Designing a helical minibinder against an Actinosynnema ANTAR domain protein

A glutamate on a target helix is the meeting point of this site: both of the binder's contacting helices reach for it. Beside it lies a hydrophobic strip edged with arginines and aspartates. The target is an ANTAR domain-containing protein from Actinosynnema, possibly just one domain of it. All structures and effects here come from a predictive model, and real binding may differ.

Target sequence: MSSDQQHPTTDEQALRQELAEAQATLRQLRSAMPTNRLIGVATGIIAERLRVTPERALDTLVRASQNDNRKLRDVAMDVVNEHRGLTTLDG

Starting binder, 94 residues: PSLRDRADLAALQMILFARRIRRRYRRRRGAGSRRRTRRLVRALYRVTDYIVPSLSNGTLNPNAVLARFRAEVGDDDDLQEFYEFLRDFFRRRA

This is the structural model for those sequences.
């Protein structure tokens, strides 16, 4: 095994912080995605998960938006975030 | 709206509800809260996995979906509101 790693344990903590910052940046970039692109990604996820056509998946997303009285972008964002296993907290 | 349309929406709502559970428990720090969140979300996905094949086979039975949801989740207060949503959702047949 490689034994020439001579770094202190504080290097490990610095790496964790760097990873956390990278993950936060990724979430922010995702939230800045144009609405039509975000909806398209969510549509693809739902079509694959429910084994339905993209058209039917989009219709289902729209119905969920109306049923929950939420903007379609926000529903799409939840689908994308849950699919990747990320939980996004704003603020 | 057909039974298929409503089942599709219900399956999507389970995914969205998993998001709500994760968000609700994110404010509570600790291993116990994370374990409970994982258990509840896994239960929702097991019910979703039940719904999706039933849609493909054309064998979806709303009462069976509700019974499966109860079997996976029990009487958990956080999921009771979603059970009531599903019950009411499937009772509105076209």

The binder's first helix lays Leu9, Ala11, Leu12 and Leu16 along the strip, while its second crosses target Arg49, Leu50 and Arg51. The shared glutamate is target Glu82. Each mutant is compared with the parent, the best design up to that point, and every substitution is in the binder.

Ile15Gln replaces a first-helix side chain that rests against target Glu82. This is predicted to destabilize the complex severely, leaving no reliable binding mode. Although glutamine could hydrogen bond to a glutamate, the position probably needs isoleucine's nonpolar surface.

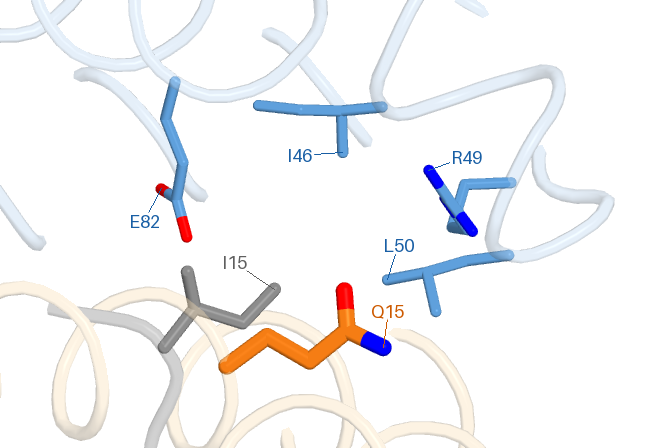
Ile15Gln near target Ile46, Arg49, Leu50 and Glu82, with the old side chain gray, the new one orange and target residues blue. Dashes in these pictures mark polar contacts in a single prediction; the text follows the consensus of the predictions, so the two can differ.

Ile15Ala shortens the same Glu82-facing side chain to a methyl group. It too ranks far worse, and the model cannot place the binder with confidence. Together, these substitutions suggest that the position needs both bulk and hydrophobicity.

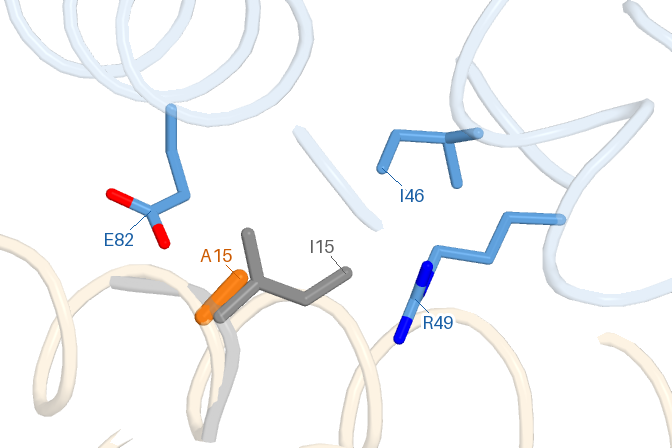
Ile15Ala overlaid on the parent, with target Ile46, Arg49 and Glu82.

Gln13Arg alters a hydrogen-bond partner of target Asp68, and comes with Arg26Glu in a loop that has no lasting target contact. The pair is predicted to be very harmful, and the docking becomes uncertain. Arginine might seem a natural match for aspartate, so the contacts offer no clear explanation, and either substitution could be responsible.

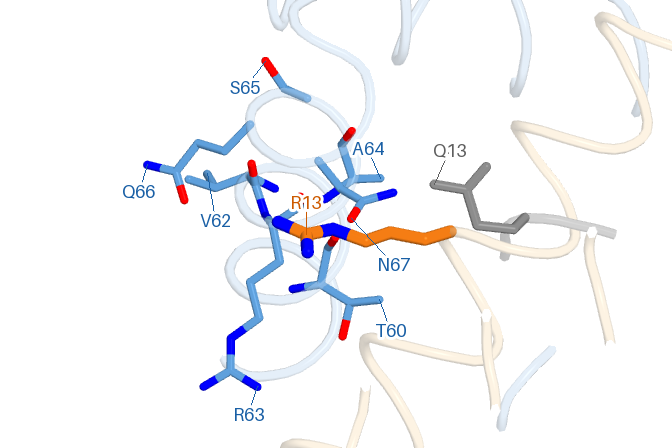
Gln13Arg overlaid on the parent, with target Thr60 and Val62 through Asn67.

Ala18Lys and Tyr45Leu both change residues near target Glu82. Ala18 only grazes it, whereas Tyr45, on the second helix, hydrogen bonds to it and leans on both it and target Arg49. The mutant is expected to be a much weaker binder, with no dependable pose. Leucine cannot supply that hydrogen bond and lysine may crowd the site, but their effects are not separated.

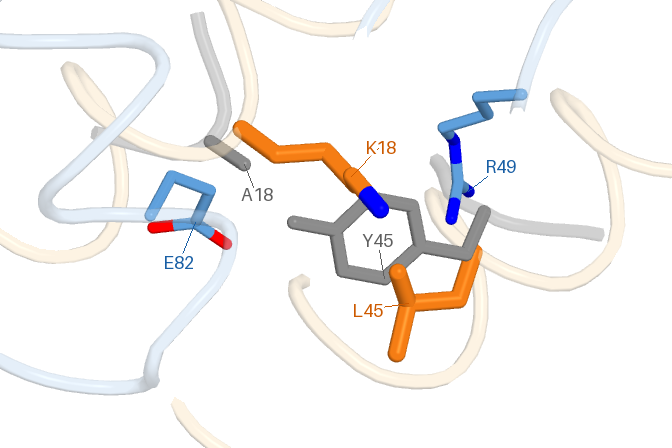
Tyr45Leu and Ala18Lys overlaid on the parent, with target Arg49 and Glu82.

Asp8Glu lengthens a first-helix acid that forms a salt bridge with target Arg56. The model predicts that this stabilizes the complex. Glu8 keeps the bridge and also touches target Val52, so the extra methylene plausibly adds packing without giving up the charge pair. Further along, binder Arg23 comes near the like-charged target Arg70. This mutant becomes the parent.

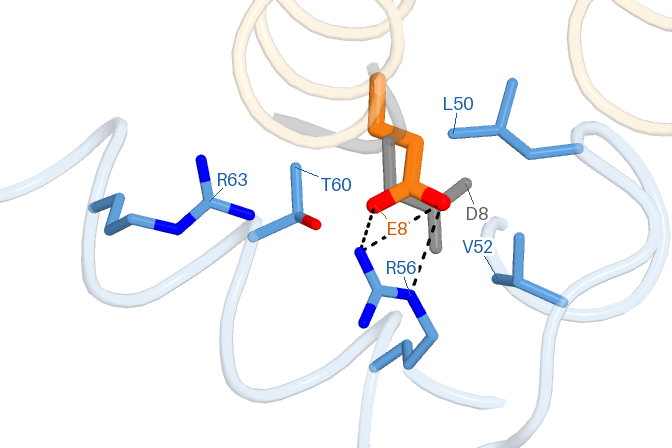
Asp8Glu with target Leu50, Val52, Arg56, Thr60 and Arg63.

Ser56His enlarges a second-helix residue that makes no consistent contact with the target. It ranks better and is carried forward. His56 hydrogen bonds to the backbone of target Leu50 and Arg51 and lies against Arg51, apparently spanning a gap too wide for serine. Elsewhere, binder Leu9 gains contact with target Thr60, and binder Tyr45 comes away from target Arg49.

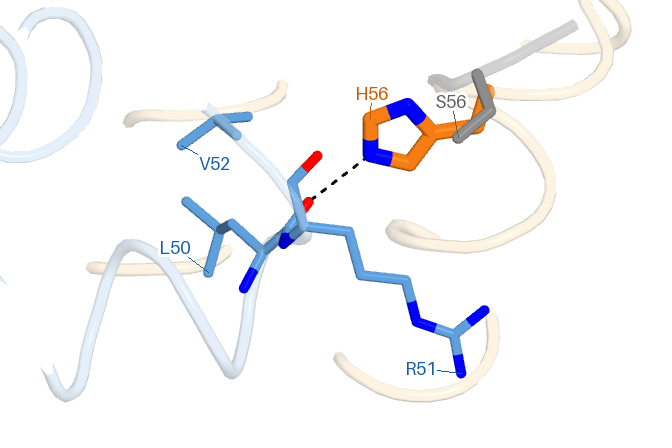
Ser56His with target Leu50, Arg51 and Val52.

Arg19Gly removes a first-helix side chain that lies across target Asp78 and Glu82 and pairs with the latter's charge. A weaker binder is expected. Gly19 hardly reaches Glu82, and binder Arg23 leaves the vicinity of target Arg70. Lost packing, the lost salt bridge and glycine's tendency to loosen helices are all possible causes.

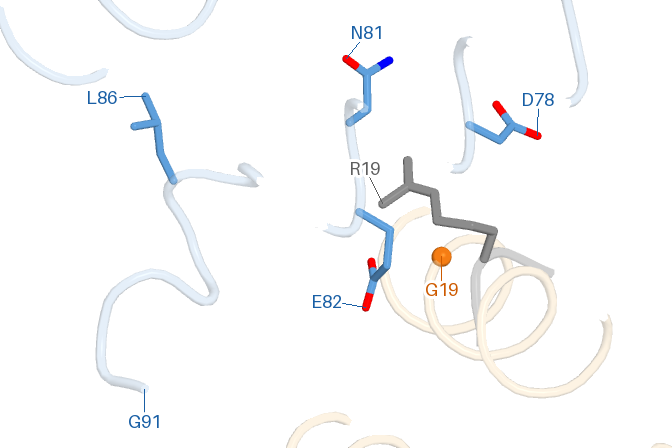
Arg19Gly with target Asp78, Asn81, Glu82, Leu86 and Gly91.

Leu16Trp and Arg22Lys arrive together on the first helix, where Leu16 sits on target Val75 and Arg22 packs against and salt bridges to target Glu82. The combination is predicted to be strongly destabilizing, and no trustworthy arrangement emerges. Since lysine keeps the charge, an oversized tryptophan is the likelier cause, though neither is tested alone.

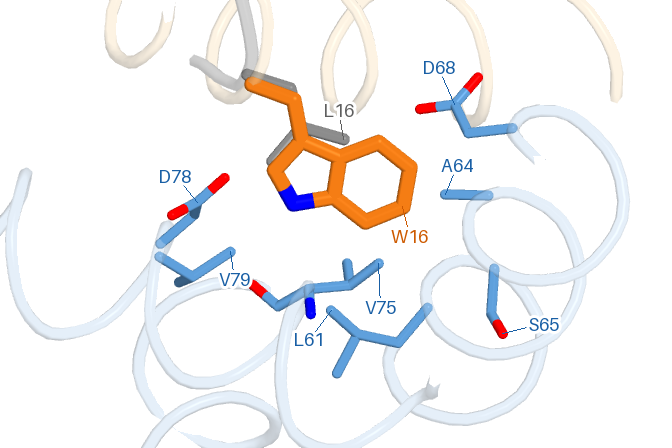
Leu16Trp overlaid on the parent, with target Leu61, Ala64, Ser65, Asp68, Val75, Asp78 and Val79.

Leu9Tyr and Tyr45Trp enlarge a residue on each helix. Leu9 covers target Thr60, Arg63 and Ala64, and Tyr45 touches and hydrogen bonds to target Glu82. The mutant ranks worse. Tyr9 trades Thr60 for packing and a hydrogen bond with target Asn67, while Trp45 keeps the Glu82 interactions and reaches target Arg49. These contacts look reasonable and do not readily explain the decline.

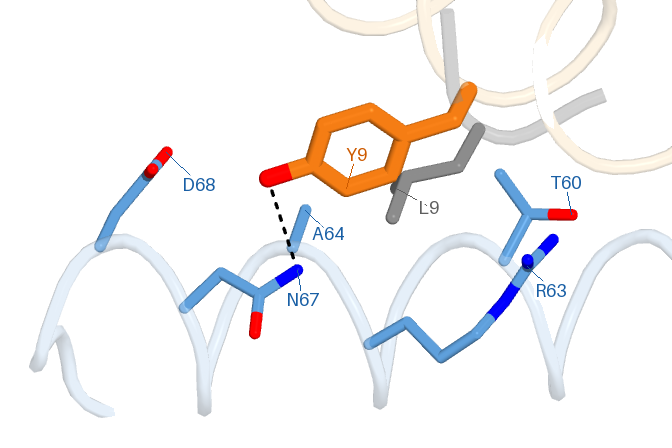
Leu9Tyr with target Thr60, Arg63, Ala64, Asn67 and Asp68.

Tyr45His changes the same partner of target Glu82, alongside Pro53Asp at a second-helix position with no regular target contact. Together they are predicted to be helpful, and both enter the parent. His45 hydrogen bonds to target Arg49 and Glu82, makes a backbone hydrogen bond with Arg49, and nestles against Glu82 and target Leu86. Asp53 only brushes target Arg51. Binder Thr48 now meets target Arg49, while binder Arg19 loses its salt bridge. A compact ring that both donates and accepts hydrogen bonds may suit this spot, but removing a helical proline could matter as much.

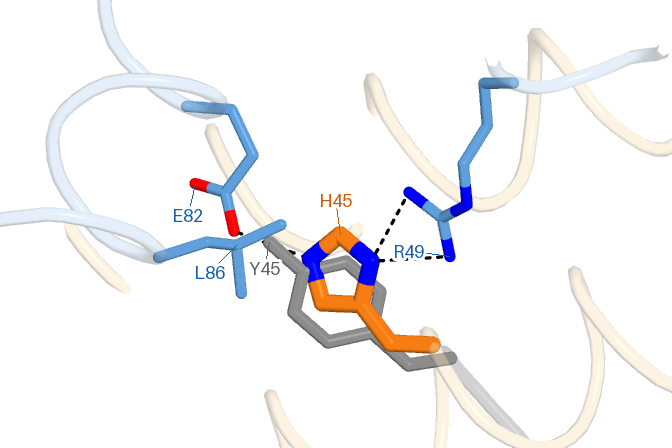
Tyr45His with target Arg49, Glu82 and Leu86.

Arg19Gln takes the charge from a side chain now resting on target Asp78, Asn81 and Glu82. It is predicted to be harmless but no improvement, so the parent keeps arginine. Gln19 still contacts Asp78 and Asn81. Set beside the glycine result, this suggests that a substantial, helix-friendly side chain matters more than charge, at least in this parent.

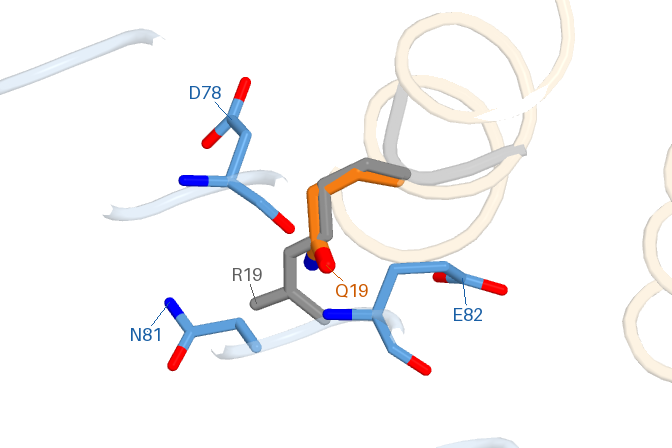
Arg19Gln with target Asp78, Asn81 and Glu82.

Ala18Asn and Arg22Trp change residues a helical turn apart. Ala18 just skims target Glu82, while Arg22 forms a salt bridge to it and lies against it and target Gly85. The pair is predicted to destabilize the complex. Asn18 gains packing and a hydrogen bond with Glu82, but Trp22 scarcely meets it, and binder Glu8 and Ala11 lose target Leu50. The new hydrogen bond may be poor compensation for those losses, though neither substitution can be singled out.

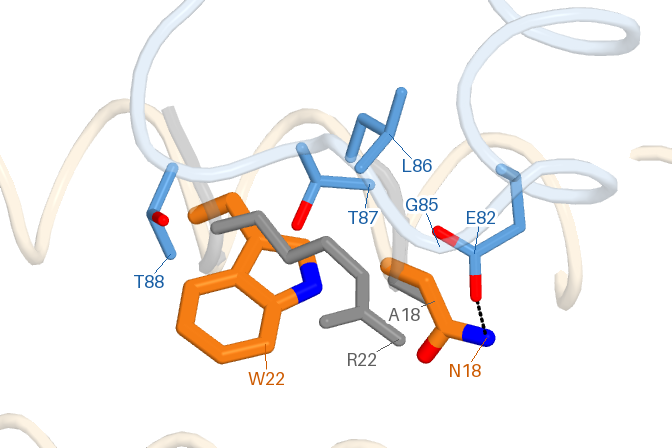
Arg22Trp and Ala18Asn with target Glu82 and Gly85 through Thr88.

Arg4Asn and Arg23Ala remove positive charges at opposite ends of the first helix. Arg4 presses against target Arg56, and Arg23 sits near target Arg70 while salt bridging to target Asp78. The ranking is essentially unchanged, and the parent stays. Asn4 has only a glancing contact with Arg56, Ala23 has no persistent partner, and binder Arg19 recovers its bridge to target Glu82. Relieved repulsion may offset the lost contacts, or these edges may contribute little.

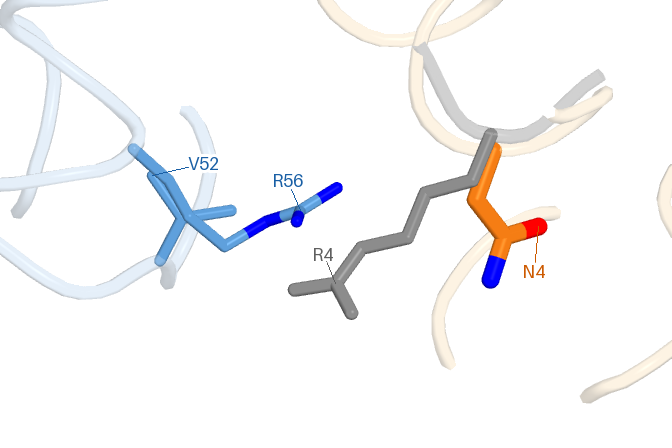
Arg4Asn with target Val52 and Arg56.

Thr48Trp puts a large ring on the second helix, where threonine touches target Arg49. The prediction is that this is harmful. Trp48 spreads over target Ile46, Arg49 and Leu50, and binder Glu8, Ile15 and Arg19 gain interactions with target Arg56, Val79 and Glu82, respectively. However, Glu8 loses target Val52, binder Ala11 loses Leu50, and binder His45 loses its backbone hydrogen bond with Arg49. The ring seems to displace its neighbors from a better fit.

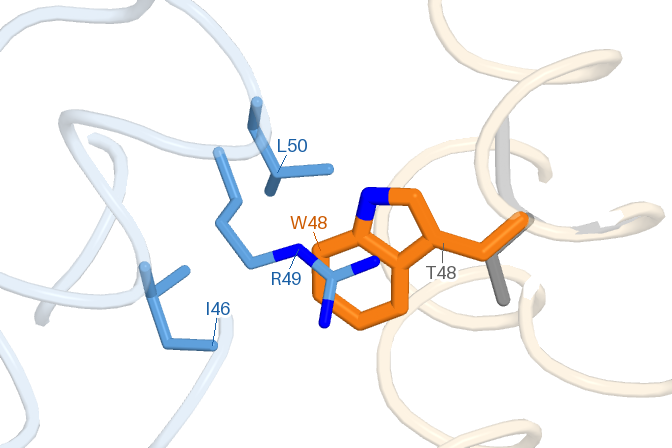
Thr48Trp with target Ile46, Arg49 and Leu50.

Arg4Asp reverses the charge that lies against target Arg56. The mutant is expected to bind about as well as the parent and is not adopted. Asp4 makes only marginal contact with Arg56 and forms no salt bridge, perhaps because it is too short. As with asparagine, the position appears permissive.

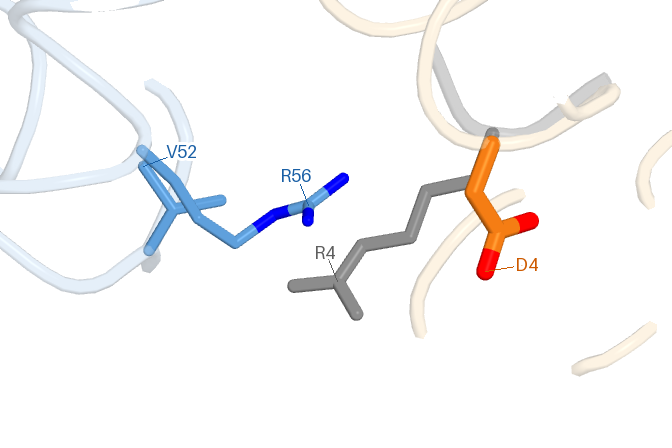
Arg4Asp with target Val52 and Arg56.

Arg23Ile puts a nonpolar residue in place of the arginine that pairs with target Asp78 near target Arg70. It ranks level with the parent, which is retained. Ile23 finds no stable contact. As with alanine, losing the salt bridge costs little, possibly because the nearby repulsion goes with it.

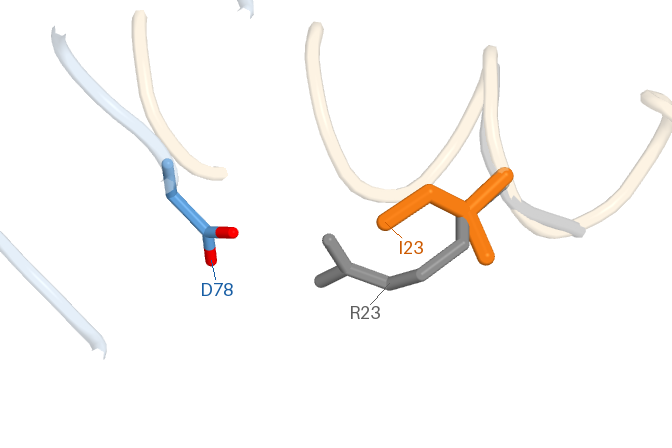
Arg23Ile with target Asp78.

The best design overall carries Asp8Glu, Ser56His, Tyr45His and Pro53Asp. It ranks far better than the starting binder, and its interface is predicted with confidence.

Final binder: PSLRDRAELAALQMILFARRIRRRYRRRRGAGSRRRTRRLVRALHRVTDYIVDSLHNGTLNPNAVLARFRAEVGDDDDLQEFYEFLRDFFRRRA

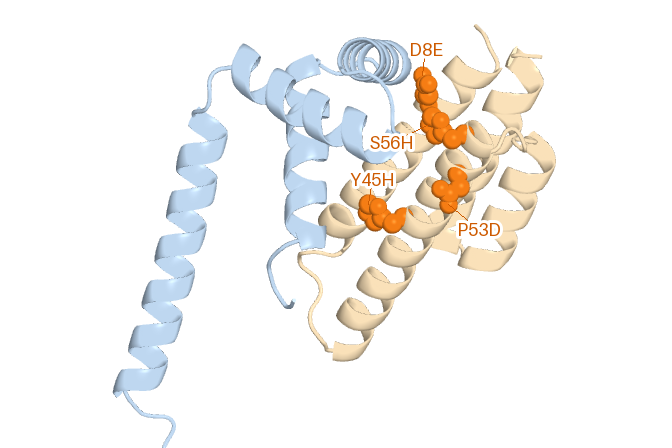
The final complex, with the target pale blue, the binder pale orange and the side chains that differ from the start as orange spheres.

The predictions favor a binder with closely fitting aliphatic residues along its first helix. Binder Ile15, against target Glu82, should stay bulky and nonpolar. Leu9 and Leu16 are best retained, although their aromatic replacements are tested only in pairs. Leu12, covering target Ile46, Thr60, Leu61 and Ala64, looks central but is never varied.

Around that core, the model prefers polar side chains with the right reach: binder Glu8 for target Arg56 and Val52, His56 for the backbone of target Leu50 and Arg51, and His45, introduced with Asp53, between target Arg49 and Glu82. Binder position 19 appears to need a substantial side chain, charged or not. Binder Gln13 and Arg22 are prudent to keep, though the evidence is again from paired substitutions, while positions 4 and 23 tolerate change. The predictions argue against shrinking or adding polarity at position 15, glycine at 19, and large rings such as tryptophan at 48 that gain contacts at their neighbors' expense.